Side-chain swaps in a minibinder against a very short patch repair endonuclease

Target, the Stenotrophomonas endonuclease (possibly just one domain of it): MIDRLTEAQRSLNMRRIRGIDTLPELILRRALHSLGLRYAVNKRDLPGSPDIALSRFKTVVFVHGCFWHGHACYRAKIPSTRTEFWTNKIQANQARDARVEHALRELHWRIIVVWECSLQGRTKLGAQNVANACFEFVNRNYPDRLEIAGQQSP

Starting binder, 89 residues: MSEEEKEEIIKEMREYIELLLERVKELQEKAKKVEVPKETIEDLKKMEEELKAFEKALNPEHAYILFDILKELDKILEKVLEIEKKMNQ

Computed backbone of the complex, before any changes:
């Protein structure tokens, strides 16, 4: 039983690795690297274990899945089954996100939130454009928060 | 990702969920025989509910959430293994 579970996990992890070129986090990291930005990945000693930490600029980047973090966009449609469960789950995720951002601000970290829809799908801005926005942000002293979403239709 | 890749990933994720559900149910039965904190019983029930919801959410129309679900499944696995280890001590 234990071996079957770990084998299933390993198989799916291998598939994630094979699909890694389409993973929004990796695409963004590669674009940031091409701009000369150095970063740590999944920095566990910071609140929320940010996907990307630009320590030189005291700035973290979160790459948020639009559904999982409740973005107001077309990718965040709640499933029609078990709707109350999903609504409660997403609300809990958003509450955790708010607590994490508050804790990071108390440590004087600046925050970039990159929504998945800016990196994938019909509203994508493109990884280089998102990385350029991050680069411009870290070279400024204000504001302390940047949010990058996909192109939204009115 | 091709439609064929999405379908194969969904099939493998369904199997992973079913194996996790099986293990959570085994731990729930074991918790009747071994004294565990009330929190552990509540955690196992919550994981069971989450796994069932995730399984119903697996379809090609929701392909954009599959990797989010997979990340959560890995967290559930870590918790399951931790609970099992404590119960075997």
């Amino acid at each position: 039983m234990i071996d079957r579970l770990t084998e299933a996990q390993r198989s799916l992890n291998m598939r994630r690795i094979r699909g890694i070129d389409t993973l929004p986090e990796l695409i963004l990291r590669r674009a940031l690297h091409s701009l000369g930005l150095r970063y740590a990945v999944n920095k566990r000693d910071l609140p929320g274990s940010p996907d990307i930490a630009l320590s030189r600029f005291k700035t973290v980047v979160f790459v948020h899945g639009c559904f999982w973090h409740g973005h107001a966009c077309y990718r965040a449609k709640i499933p029609s089954t078990r709707t109350e469960f999903w609504t409660n789950k997403i609300q809990a995720n958003q509450a955790r996100d708010a607590r994490v951002e508050h804790a990071l601000r108390e440590l004087h970290w600046r925050i970039i939130v990159v929504w998945e829809c800016s990196l994938q799908g019909r509203t994508k801005l493109g990884a280089q454009n998102v990385a350029n926005a991050c680069f411009e942000f870290v070279n400024r002293n204000y504001p302390d928060r940047l949010e990058i979403a996909g192109q939204q239709s009115p | 990702m091709s439609e064929e890749e999405k379908e194969e990933i969904i099939k493998e994720m369904r199997e992973y969920i079913e194996l996790l559900l099986e293990r959570v149910k085994e731990l729930q039965e074991k918790a009747k025989k071994v004294e565990v904190p009330k929190e552990t019983i509540e955690d196992l029930k919550k994981m069971e509910e989450e796994l069932k919801a995730f399984e119903k959410a697996l379809n090609p129309e929701h392909a954009y959430i599959l990797f989010d679900i997979l990340k959560e499944l890995d967290k559930i696995l870590e918790k399951v293994l931790e609970i099992e280890k404590k119960m075997n001590q």

The site was largely helical. It included the target's Leu5 and Gln9, an arginine-rich stretch from Arg15 to Arg18, and the aromatic Phe67, Trp68, Phe85 and Trp86, near the basic Arg82 and Lys89. The binder met it with three helices. All structures and binding effects here were computed, and none has been tested experimentally. Each variant was made from the running best and compared with it, beginning with the starting binder.

I9D, in the binder's first helix, was predicted to leave binding about the same. Ile9 had rested against the target's Arg15, and aspartate formed a salt bridge with it instead. The charge pair may only have repaid the lost nonpolar contact, and the swap was not kept.

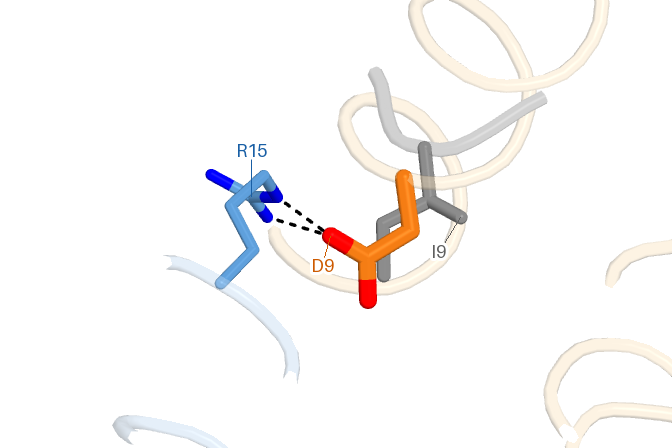
I9D beside the target's Arg15, with the old side chain gray, the new one orange and target residues blue. In every panel, a dashed line is a polar contact in that particular model; the text goes by what most predictions agree on, which may be fewer bonds.

A53E, in the second helix, was expected to enhance affinity. Ala53 had touched the target's Arg82, Phe85 and Trp86. Glutamate gave up Trp86 but kept the other two and added a salt bridge to Arg82, the likely source of the gain. This became the running best.

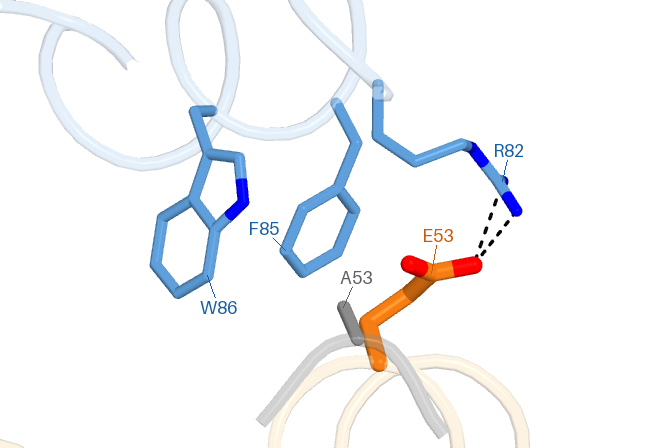
A53E with the target's Arg82, Phe85 and Trp86.

L19F was predicted to weaken binding sharply. Leu19, in the first helix, had lain against the target's Arg4 and Leu5, but with phenylalanine the binder could not be placed reliably. The rigid ring may have been too bulky, though there were no dependable contacts to confirm that.

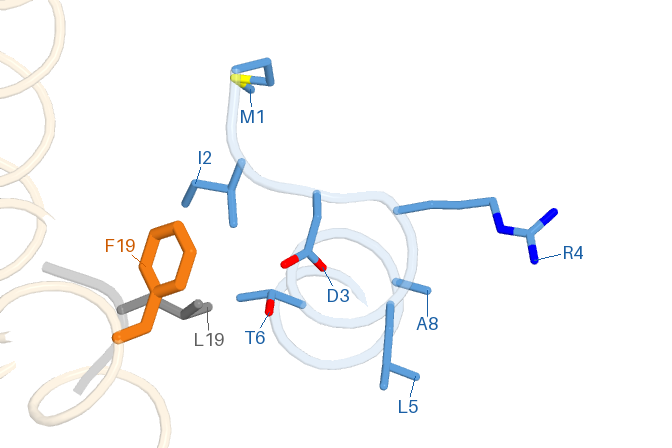
L19F with nearby target residues, including Arg4, Leu5 and Ala8.

With M13F/D68L/L81I, a large drop in affinity was expected. The binder's Met13, Asp68 and Leu81 had touched the target's Leu12, Trp68 and Ile2, respectively. The variant gave no trustworthy model of the complex, and no single swap could be blamed.

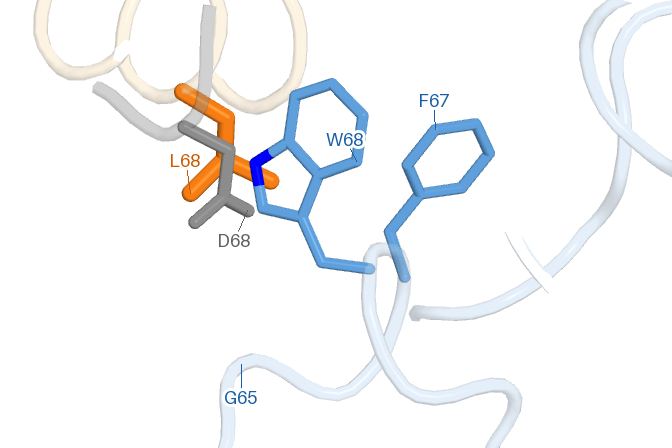
D68L with the target's Gly65, Phe67 and Trp68.

E53S/F67W/E72D made little predicted difference to binding. Serine lost the salt bridge to the target's Arg82, while tryptophan, in the third helix, added contact with the target's Arg15 to that with Arg16. Aspartate preserved Glu72's contacts with the target's Trp68 and Lys89. Gains and losses may have canceled, and the running best stayed.

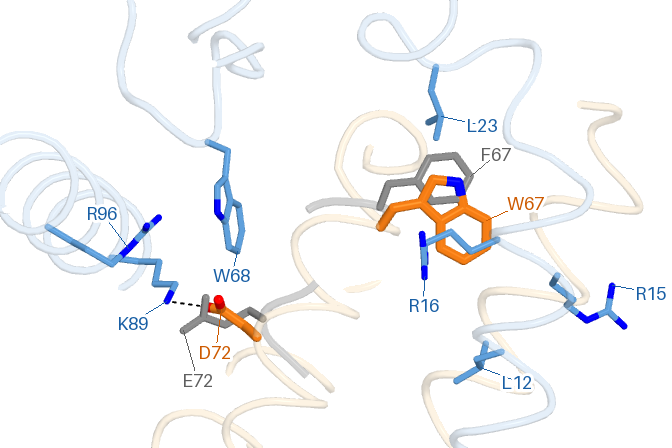
F67W and E72D with target residues including Arg15, Arg16, Trp68 and Lys89.

D74Q was expected to reduce affinity. Asp74, in the third helix, had touched and hydrogen-bonded to the target's Gln9, whereas glutamine bonded to the target's Arg16. Losing the Gln9 contact, or a negative charge near a basic surface, could explain the setback.

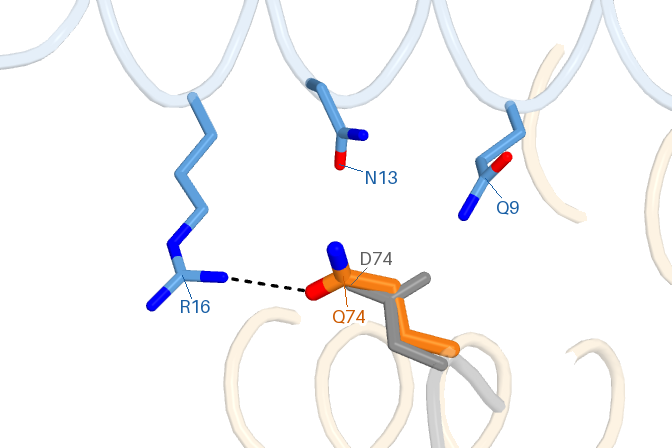
D74Q with the target's Gln9, Asn13 and Arg16.

F67S was predicted to strengthen binding. The binder's Phe67 had leaned on the target's Arg16, while the small serine hydrogen-bonded to the target's Asp21. The whole binder also shifted: its Ile9 reached the target's Asn13 and Ile17, and its Glu12 bonded to Asn13, as first-helix contacts with the target's Arg15 were lost. The benefit may have come from this repositioning as much as from serine's bond. The swap was carried forward.

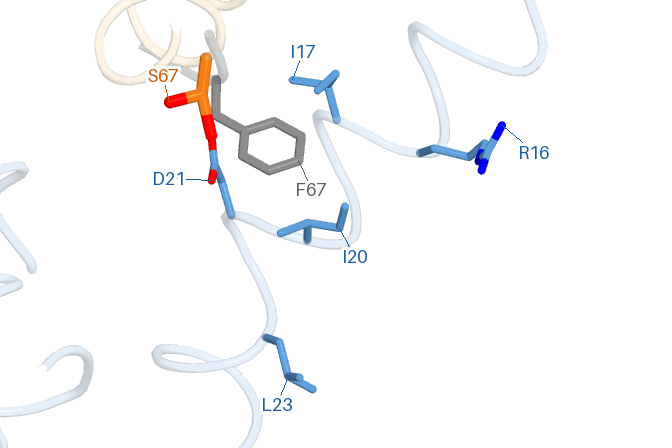
F67S with target residues including Arg16, Ile17 and Asp21.

Next door, L66F was expected to enhance affinity. Leu66 had no consistent contact with the target, phenylalanine only grazed the target's Ile17, and a few contacts elsewhere disappeared. The contacts did not explain the improvement, but the variant became the running best.

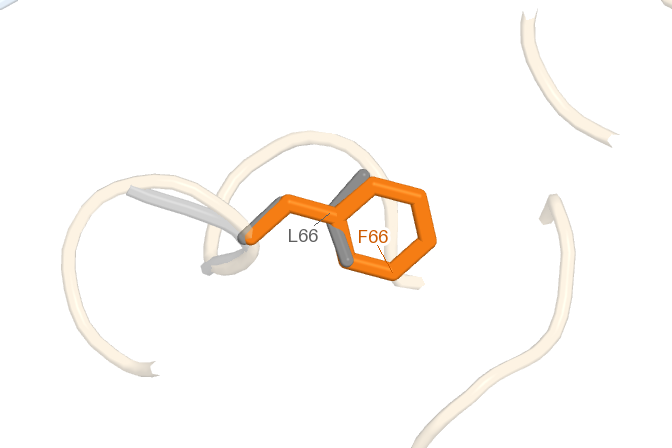
L66F, with no target residue close enough to be drawn.

L20A/Y64S/D74E was predicted to weaken binding greatly. Alanine scarcely reached the target's Leu5, which Leu20 had packed against. Serine lost both Tyr64's packing on the target's Lys77 and its hydrogen bond to that residue's backbone. Glutamate retained the salt bridge that Asp74 now made with the target's Arg18. The two shortened side chains were the likelier culprits, though the swaps were not separated.

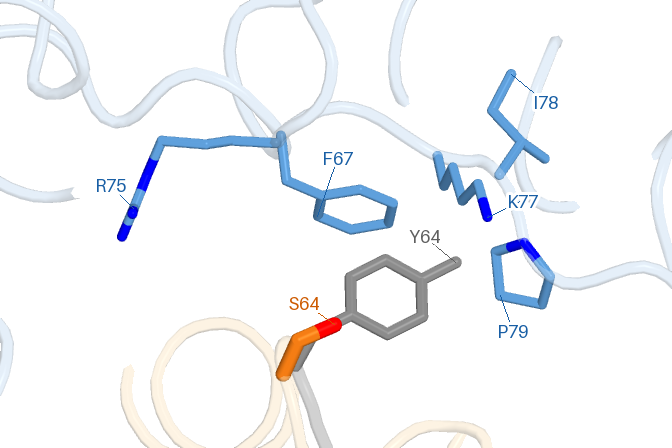
Y64S with target residues including Arg75, Lys77 and Pro79.

Y64M alone was expected to reduce affinity steeply. At the start of the third helix, methionine lost tyrosine's hold on the target's Lys77 and merely brushed the target's Asp21 and Arg75. Like serine, it could not offer a hydroxyl at the end of a long, flat side chain, which suggested that this loop needed both reach and a hydrogen bond.

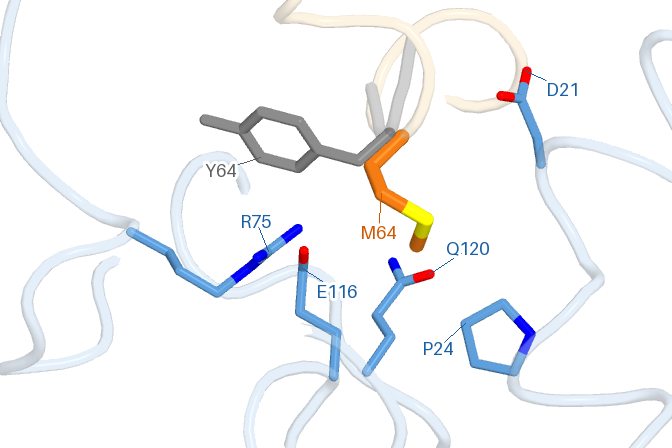
Y64M, with the old binder laid onto the new pose, and target residues including Asp21 and Arg75.

For E5K/A57S/L70V, the prediction was stronger binding. In the first helix, lysine traded Glu5's salt bridge with the target's Arg16 for a hydrogen bond to the target's Asn13, despite bringing like charges together. In the second, serine kept Ala57's contact with the target's Trp86 and added a hydrogen bond to it. In the third, valine touched the target's Met14, Ile17 and Arg18, just as leucine had. The binder's His62 also gained hydrogen bonds to the target's Ser80. The new polar contacts may have helped, but the credit belonged to the set, and all three swaps were kept.

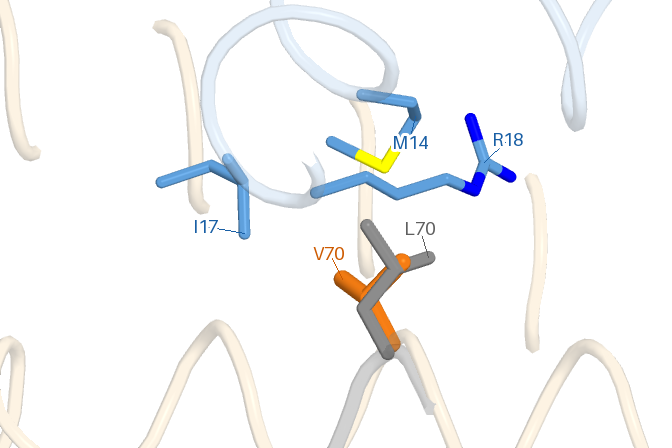
L70V with the target's Met14, Ile17 and Arg18.

E22D left the expected affinity essentially unchanged. Neither acid held a lasting contact with the target from this first-helix position, so shortening the side chain probably mattered little. It was not adopted.

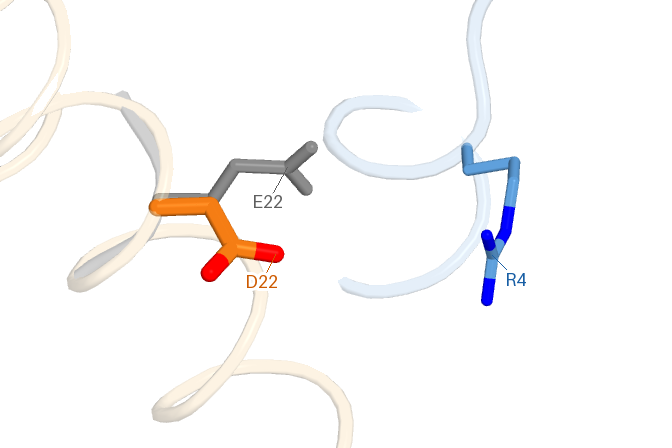
E22D with the target's Arg4.

K5R had no clear effect on predicted binding. Arginine remained near the target's like-charged Arg16 and lost lysine's hydrogen bond to the target's Asn13, which suggested that this bond was not essential. The running best kept lysine.

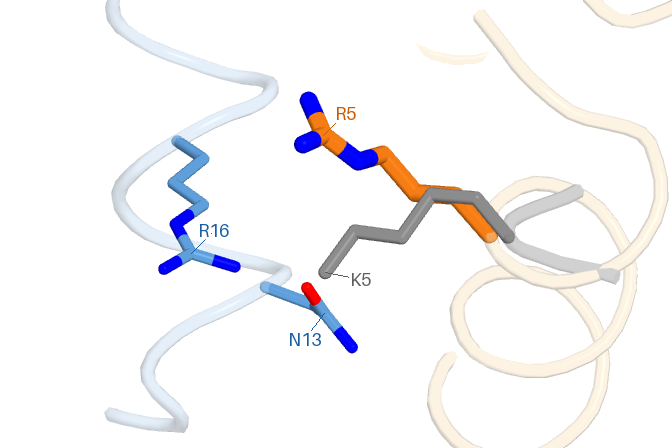
K5R with the target's Asn13 and Arg16.

K71P was predicted to weaken binding severely. Lys71 had only skimmed the target's Asp21, and proline made similarly faint contact with the target's Arg16. Proline lacks a backbone amide hydrogen, however, and probably distorted the third helix. The effects spread to the first helix, which lost contacts with the target's Asn13 and Ile17 and regained salt bridges to Arg15.

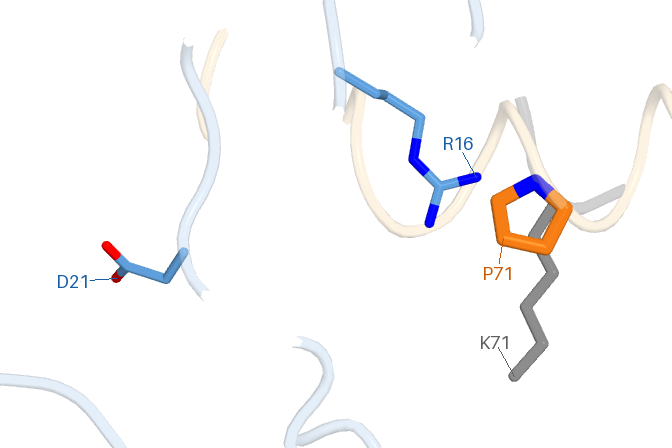
K71P with the target's Arg16 and Asp21.

E53R was expected to reduce affinity drastically. Glu53 had paired with the target's Arg82 and rested on its Phe85, and the arginine variant could not be positioned with confidence. Replacing that attraction with repulsion was a plausible cause, consistent with the earlier gain from glutamate.

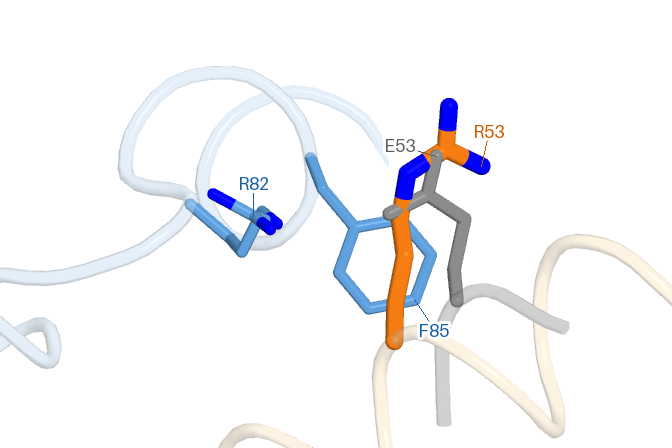
E53R with the target's Arg82 and Phe85.

Much weaker binding was predicted for Y16K/E53L/E72A. Tyr16 had covered the target's Leu5, Ala8 and Gln9, whereas lysine lay against the target's Ile17. Leucine kept the target's Phe85 but lost the Arg82 salt bridge, and alanine still touched the target's Trp68. The binder shifted, and its Glu12 lost hydrogen bonds to the target's Ser11 and Asn13. Removing two acids and adding a base probably suited this basic site poorly, though no swap was isolated.

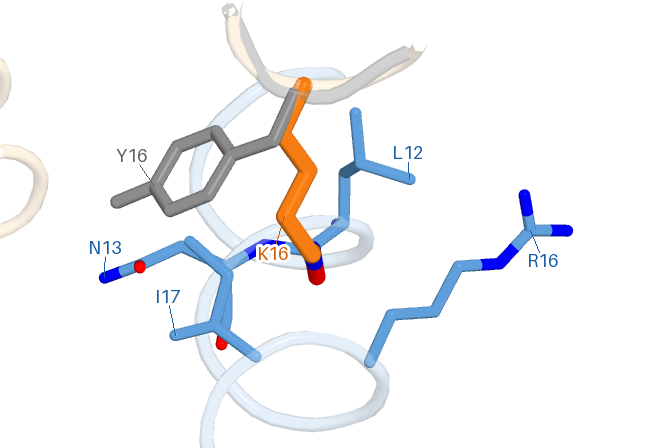
Y16K, with the old binder laid onto the new pose, and the target's Leu12, Asn13, Arg16 and Ile17.

The best design overall carried E5K/A53E/A57S/L66F/F67S/L70V. It had a confidently modeled interface and was predicted to bind far more strongly than the starting binder.

Its sequence: MSEEKKEEIIKEMREYIELLLERVKELQEKAKKVEVPKETIEDLKKMEEELKEFEKSLNPEHAYIFSDIVKELDKILEKVLEIEKKMNQ

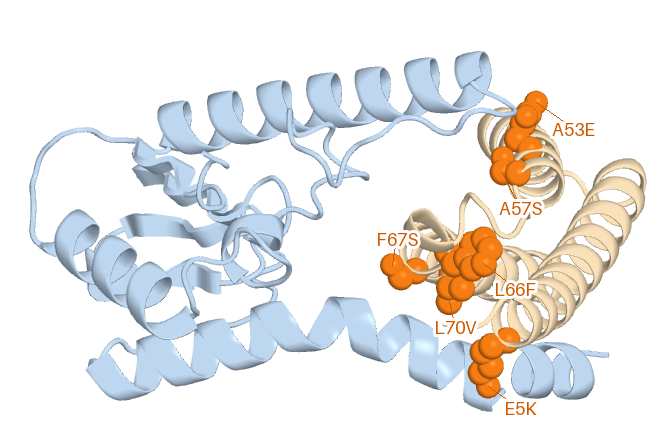
The final complex, with the target pale blue, the binder pale orange and side chains that differ from the start as orange spheres.

The predictions favored an acid at binder position 53 facing the target's Arg82, tyrosine at 64 against its Lys77, and a small, polar serine at 67 beside its Asp21. They also favored leucine over phenylalanine at 19, next to the target's Leu5, and aspartate over glutamine at 74, which ended up paired with the target's Arg18. Phenylalanine at 66 was preferred for unclear reasons, and Lys5, Ser57 and Val70 were supported only as a group.

In the final model, the binder's Tyr16, Leu20 and Leu77 helped cover the target's Leu5, and its Phe54, Ile65 and Ile69 packed around the target's Trp86, so substantial nonpolar or aromatic side chains looked worth keeping in both patches. The predictions argued most clearly against arginine at 53, methionine at 64, extra bulk at 19 and proline within the third helix.